Researcher: The target is a cupin type-2 domain-containing protein from Magnetospirillum.

Target sequence: MWRGFDRGGTVTRVFNSAAHVWPDHQAPERSLIFQSTDSAVAAWILLPGQSIASHRHPGGQDTWVVLEGEAEYLMGNGESCILRRGDIAVATAGQIHGAHNHGQVPFLFISLVAPAQAGFELADD

Starting binder: DREERIAYLRRHIAHAEEYLRISEETGDPLLEYQFEDTGVRYPDRSEARMYLAELQEKLARVLAR

Predicted structure:
Amino acid sequence: MWRGFDRGGTVTRVFNSAAHVWPDHQAPERSLIFQSTDSAVAAWILLPGQSIASHRHPGGQDTWVVLEGEAEYLMGNGESCILRRGDIAVATAGQIHGAHNHGQVPFLFISLVAPAQAGFELADD
Amino acid sequence: DREERIAYLRRHIAHAEEYLRISEETGDPLLEYQFEDTGVRYPDRSEARMYLAELQEKLARVLAR
Repeated sequence: MWRGFDRGGTVTRVFNSAAHVWPDHQAPERSLIFQSTDSAVAAWILLPGQSIASHRHPGGQDTWVVLEGEAEYLMGNGESCILRRGDIAVATAGQIHGAHNHGQVPFLFISLVAPAQAGFELADD
Repeated sequence: DREERIAYLRRHIAHAEEYLRISEETGDPLLEYQFEDTGVRYPDRSEARMYLAELQEKLARVLAR
């Protein structure tokens, strides 16, 4: 069965995010879909009650595109807002970001970090 | 489901292992190596080993359940 193999390493350019979503009751789950030096694209899923700790990328930007559900988006210094399906949240280099899923349904988003090697530092809410 | 997740993790582990095998045999980093339904490129073998270790840890946790 053909699954894109004959499109070789250089021609596979279309990916399905649902194929990379793996709900996990023990922790939020991140699955890397695509990576080059320019960016890393991952699917994230948070079940009800799960959180992503506040953090920052000193060398890059993390853009979230919300596909399903709602979550509190943490922006540091006690500030937050609610992300909903269709929202796009952008943390430029050094900006604190995180999430809490206080709802009753899974929160699913795509994360695009650019460049891919952007660094990682935990931060205070 | 659990079986599908195990298969997913094993495919991505195999991709990282194949990259490392080829890169070590040839002495060249393979900047544009892709495998089926993933587009993960490795800047170097160190990054590929880190990613492989992450995947193996995830698989171990899933198998222990």

All structures and binding effects here are computed estimates, with no experimental test behind them.

What happens with Q34L, in the binder's first strand?

Modeller: The modelled interaction gets weaker, so the starting design remains the reference. Binder Q34 hydrogen-bonds to the backbone of target T12. Leucine can rest against target V11, but its side chain has no polar group to make that bond. The binder also moves, and its R41 loses a backbone hydrogen bond to target Q35. The greasy contact apparently doesn't repay the polar ones.

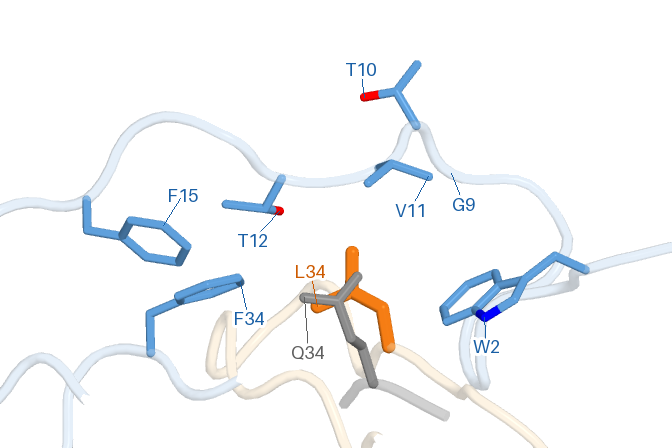
Q34L near target V11, T12 and F15, with the old side chain gray, the new one orange and target residues blue. Only one of the repeated predictions is pictured each time, with dashes for its possible hydrogen bonds; some don't hold up in repeat predictions, and the text doesn't count them.

Researcher: What about Q34N, with E36R in the following loop and G39L in the second strand?

Modeller: Together they weaken the modelled interaction. The shorter asparagine loses the bond to target T12, and arginine, like the glutamate before it, only grazes the target. Binder L39 keeps the backbone pairing with target I33 and Q35 and adds contact with target F15 and F34, but binder R41 loses some of its hold on target Q35 and S36. The lost T12 bond echoes Q34L, though no swap can be blamed individually.

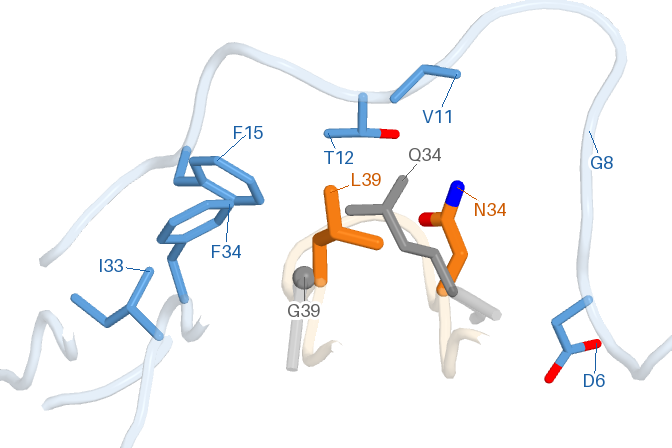
G39L and Q34N with target V11, T12, F15, I33 and F34.

Researcher: And Y8L, in the first helix?

Modeller: The modelled interaction becomes much weaker, and the binder can't be placed reliably. Its Y8 lies against target H20 and W22 and hydrogen-bonds to H20. Leucine has neither the flat ring nor the hydroxyl, which suggests that this aromatic patch depends on one or both.

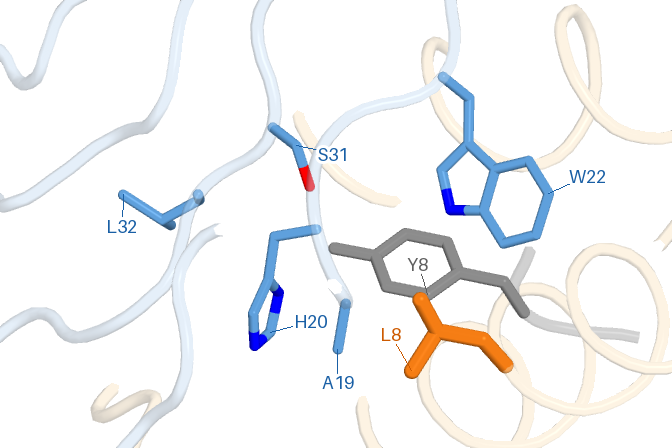
Y8L beside target H20 and W22.

Researcher: How do R41L, in the second strand, and P43F, in the loop beyond it, fare?

Modeller: This pair strengthens the modelled interaction and becomes the reference. Binder L41 retains arginine's backbone bonds to target Q35 and its contact with target S36, none of which needs a charge. Where proline only brushed the surface, binder F43 settles against target Q35, T37, A116 and Q117. The binder repositions, bringing its Q34 against target V11. The ring's broad contact is a plausible cause, but the swaps come together.

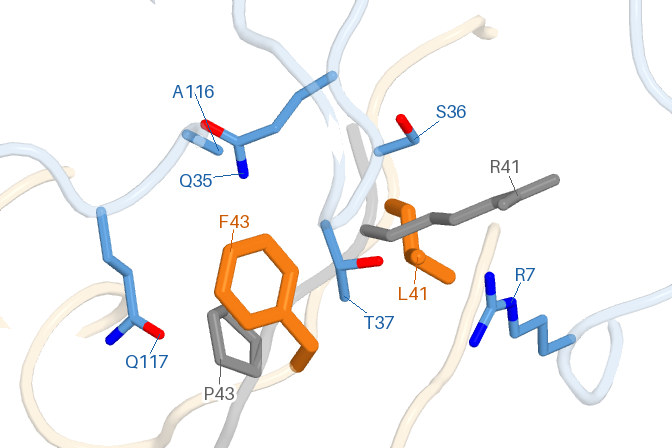
R41L and P43F with target Q35, S36, T37, A116 and Q117.

Researcher: What does F43H do in that loop?

Modeller: It gives a weaker modelled interaction. Histidine lies against target S36 and T37, giving up phenylalanine's contacts with target Q35, A116 and Q117. Binder L41 also loses a backbone bond to target Q35. A smaller, more polar ring seems to cover this patch less well.

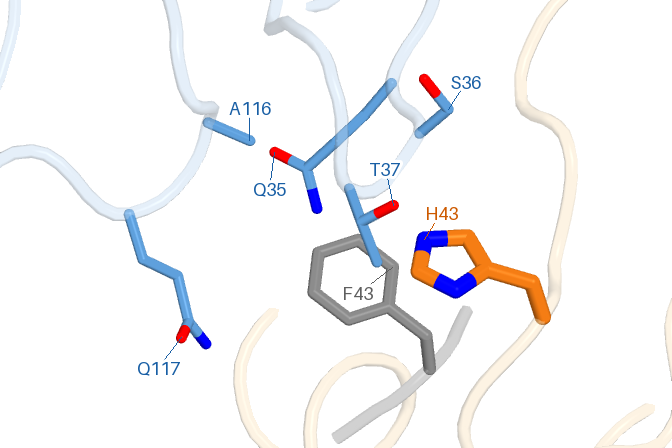
F43H among target Q35, S36, T37, A116 and Q117.

Researcher: Take F35Q in the first strand with R61Y in the second helix.

Modeller: The modelled interaction weakens sharply. Binder R61 forms salt bridges with target D24 and E29, whereas uncharged tyrosine just leans on target Q26. Binder position 35 makes no lasting target contact with either residue, though its phenylalanine may support the binder's own fold. Lost charge pairing, poorer internal support or both could be responsible.

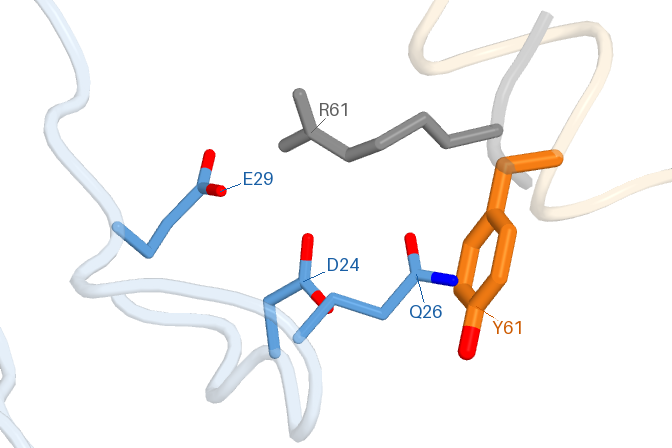
R61Y near target D24, Q26 and E29.

Researcher: What about I22L, in the first helix?

Modeller: The modelled interaction comes out stronger, making this variant the reference. Neither side chain has a persistent contact with the target. Elsewhere, binder Y33 leaves target F5 and binder R65 loses its hydrogen bond to target Q26, so the contacts don't explain the gain. Leucine generally suits helices better than isoleucine, which might help.

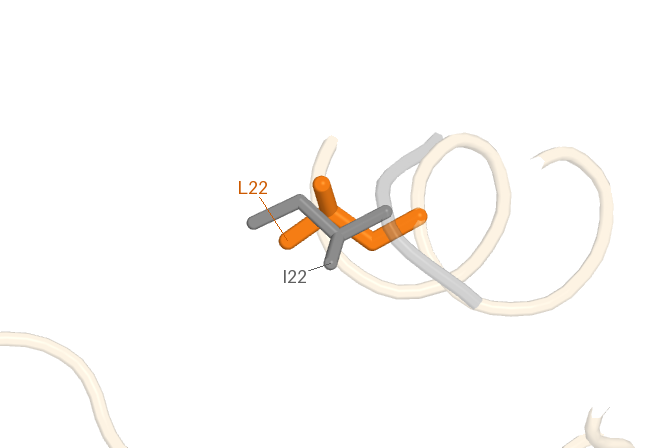
I22L, with no target residue near enough to be drawn.

Researcher: Next are R5M in the first helix, L41I in the second strand and E54D in the second helix.

Modeller: That variant has a far weaker modelled interaction, with no dependable binding arrangement. Methionine cannot reproduce the salt bridges from binder R5 to target D24 and E29. Isoleucine branches close to a backbone that pairs with target Q35, and aspartate shortens a side chain that hardly reaches target R30. The missing positive charge is a reasonable suspect, but it isn't isolated.

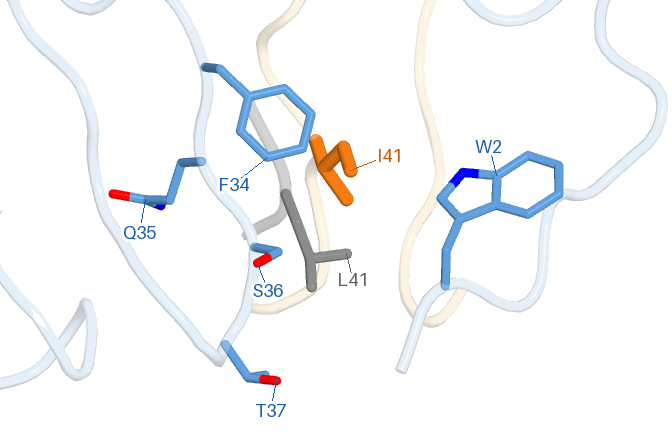
L41I beside target F34, Q35, S36 and T37.

Researcher: And R5Y, with D44E in the loop before the second helix and E47Y within that helix?

Modeller: The result is a much weaker modelled interaction. Binder Y5 still touches target W22 and hydrogen-bonds to target E29, but the salt bridges vanish. Lengthening binder D44 to glutamate loses its hydrogen bond to target Q117, and position 47 moves from that residue to target Q35. New bonds from binder Y8 and E36 to target L32 and T12, respectively, don't rescue it. Losing the arginine may matter here too.

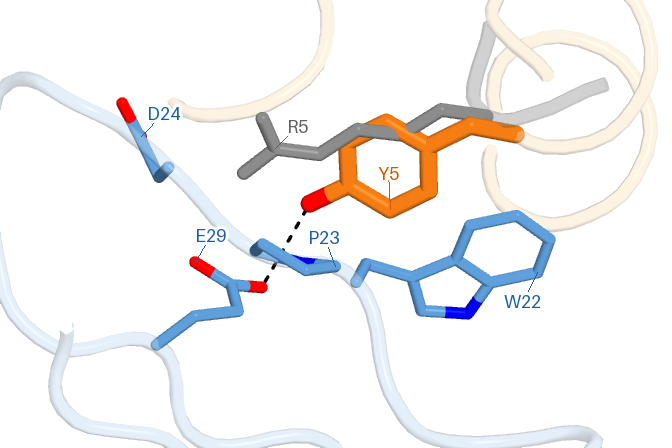
R5Y with target W22, P23, D24 and E29.

Researcher: How about G39V and V40M in the second strand, plus Y51W in the second helix?

Modeller: They weaken the modelled interaction considerably. Binder V39 adds contacts with target V11, F15 and F34, while binder M40 and W51 both stay against target L32, methionine also reaching target Q35. But the binder sits differently: its R5 loses the salt bridge to target D24, and its Y8 the hydrogen bond to target H20. The added bulk may pull the first helix out of position, despite new hydrogen bonds elsewhere.

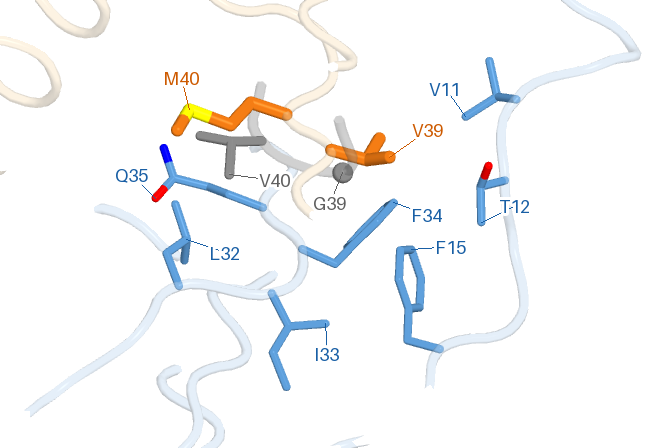
G39V and V40M with target V11, F15, L32, F34 and Q35.

Researcher: What comes of the loop swaps E32D and F43L?

Modeller: The modelled interaction is weaker than the reference's. Binder position 32 goes from skimming target T37 to a salt bridge with target R3. Leucine at 43 still reaches target Q35, T37 and Q117 and adds S36, but misses A116. As the binder moves, its L41 loses a backbone bond to target Q35 and its D44 the bond to target Q117. Perhaps phenylalanine helps hold this whole stretch in place.

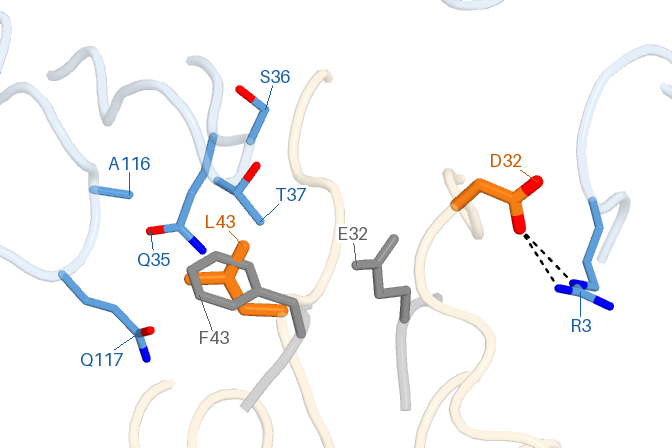
F43L and E32D with target R3, Q35, T37, A116 and Q117.

Researcher: And Y19F, in the first helix?

Modeller: Removing that hydroxyl makes the modelled interaction weaker. Neither ring stays in touch with the target, although the binder changes position and its R65 comes against target Q26. The contacts offer no clear explanation; the hydroxyl might matter within the binder.

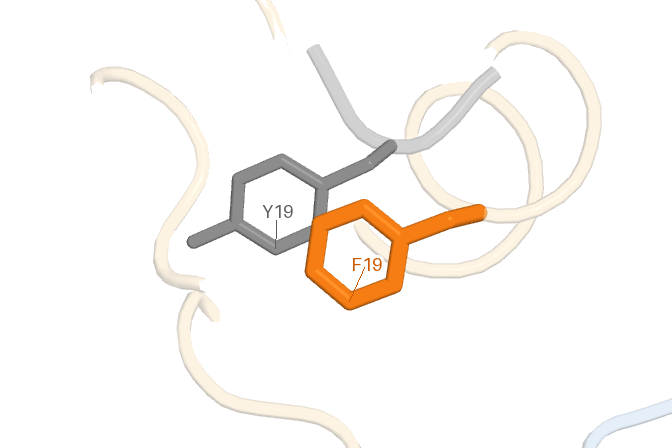
Y19F, with no target residue within drawing range.

Researcher: Suppose F43L is paired with E4M, in the first helix.

Modeller: Then the modelled interaction gets far weaker. Methionine touches target W22 just as glutamate does, but binder L43 keeps only target Q35 from phenylalanine's patch. The strand pairing also slips: binder V40 takes over backbone bonding to target Q35 from binder G39 and L41, and L41 replaces V40 against target L32. That altered register may be the cost, though it can't be assigned to either swap.

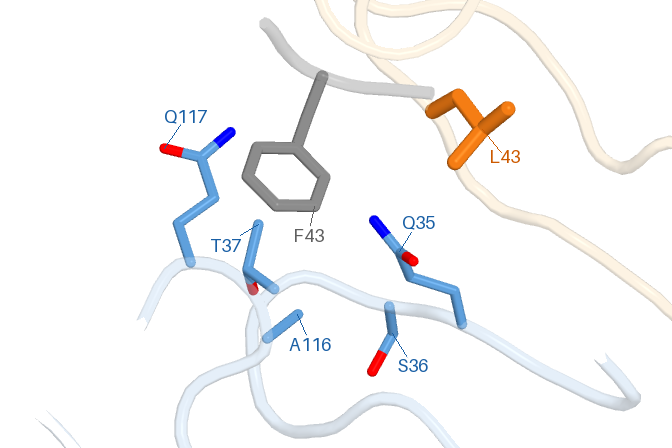
F43L near target Q35, T37, A116 and Q117.

Researcher: What about E36F, in the loop between the strands, with L41Q in the second strand?

Modeller: There is a large drop in the strength of the modelled interaction. Binder F36 merely brushes target D6, as glutamate did target F5, so the ring finds little to bury itself against. Binder Q41 preserves leucine's contacts with target Q35 and S36. Farther away, binder R5 loses its salt bridge to target D24. The local contacts explain little of so big a change.

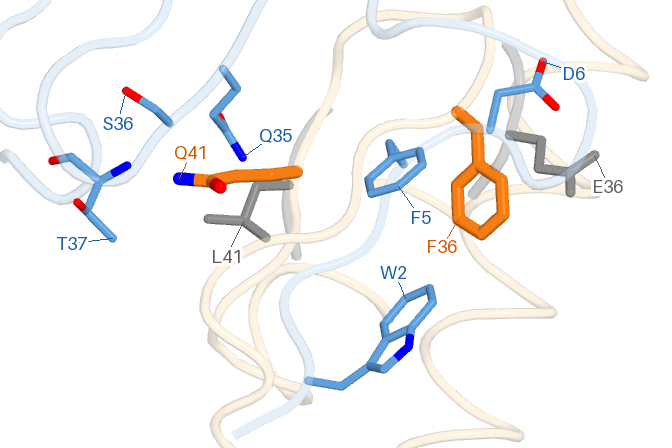
L41Q and E36F with target F5, D6, Q35 and S36.

Researcher: And V40Y in the second strand with Y51M in the second helix?

Modeller: These leave the modelled interaction much weaker. Both binder positions touch target L32 before and after, but binder G39 loses its backbone pairing with target Q35. Moving the large ring from helix to strand may crowd the strand edge, and new contacts from binder E36 to target G9 don't compensate.

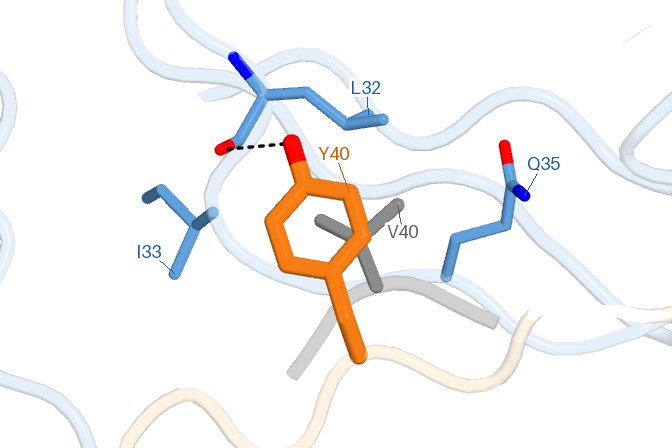
V40Y beside target L32, I33 and Q35.

Researcher: Consider E4Y in the first helix, F43T in the loop and K58E in the second helix.

Modeller: The modelled interaction weakens greatly, and no trustworthy placement emerges. Binder K58 forms a salt bridge with target E29 and a hydrogen bond to the backbone of target R30; glutamate would put like charges together. Threonine removes the ring at 43, and tyrosine adds bulk beside target W22. Any of these could contribute.

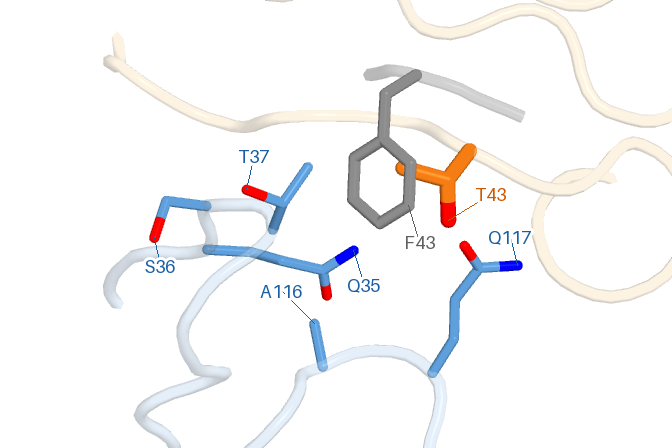
F43T with target Q35, T37, A116 and Q117.

Researcher: What about E4A in the first helix, V40I in the second strand and E47W in the second helix?

Modeller: With these the modelled interaction grows stronger, and the variant becomes the reference. Alanine still touches target W22, and isoleucine stays against target L32 with a little more hydrocarbon. Binder position 47 trades target Q117 for tryptophan contacts with target L32 and Q35. Binder E36 gains backbone bonds to target T12, and binder Q34 bonds to the backbone of target Q35, although binder D44 loses its bond to target Q117. Better burial of target L32 is a plausible reason, but the credit belongs to the set.

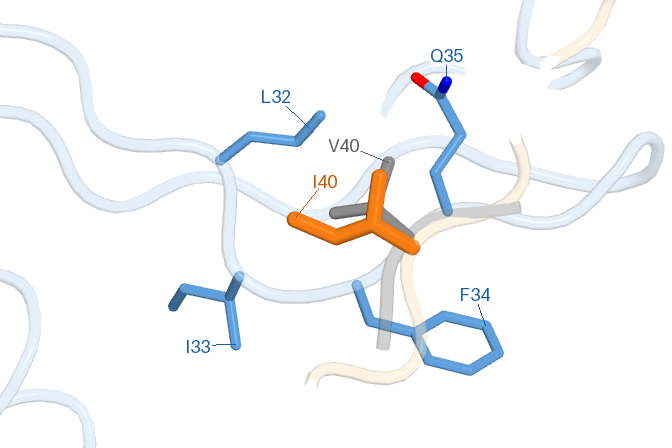
V40I with target L32, I33, F34 and Q35.

Researcher: And the loop swaps E32T and E36G?

Modeller: They make the modelled interaction weaker. Binder position 32 goes from a faint touch on target T37 to nothing sustained. Glycine at 36 keeps the backbone bonds to target T12 but loses glutamate's contacts with target G9 and V11. Binder Q34 and G39 also lose their bonds to target Q35. A more flexible loop may hold the neighbouring strands less firmly.

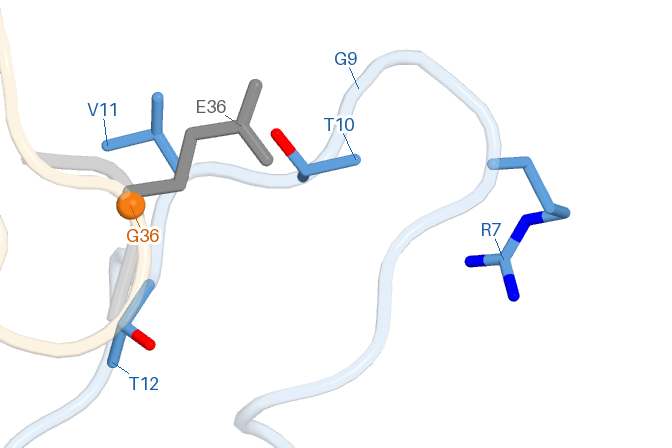
E36G near target G9, T10, V11 and T12.

Researcher: Which design is best overall?

Modeller: The one carrying E4A, I22L, V40I, R41L, P43F and E47W. Its predicted interaction is far stronger than the starting design's, and its interface is modelled with confidence.

Final binder: DREARIAYLRRHIAHAEEYLRLSEETGDPLLEYQFEDTGILYFDRSWARMYLAELQEKLARVLAR

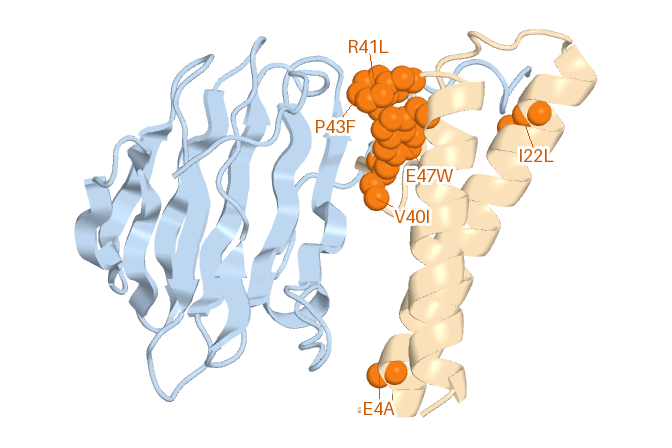
The final complex, with the target pale blue, the binder pale orange and side chains that differ from the start as orange spheres.

Researcher: What does this target want from a binder?

Modeller: The predictions favor a binder strand paired with the target's backbone at Q35, through binder G39 and L41, and a loop bonded to target T12, through binder E36 and D37. Around these, they favor glutamine at binder position 34 and phenylalanine at 43, covering target Q35, T37, A116 and Q117. Target L32 is covered by the binder's hydrophobic I40, W47 and Y51.

On the helices, they favor tyrosine at binder position 8 against target H20 and W22, with alanine sufficient at 4. The positive charges of binder R5, K58 and R61 complement target D24 and E29. Away from the interface, binder L22 and Y19 are preferred for reasons the contacts don't reveal.

The predictions argue against leucine at binder position 8 or 34 and histidine at 43. Variants that remove those positive charges, enlarge G39 or put a long or aromatic side chain at 40 also fare worse, though always with other swaps present. Extra contacts appear to be a poor trade when they disturb the strand pairing or the first helix's hold on the target.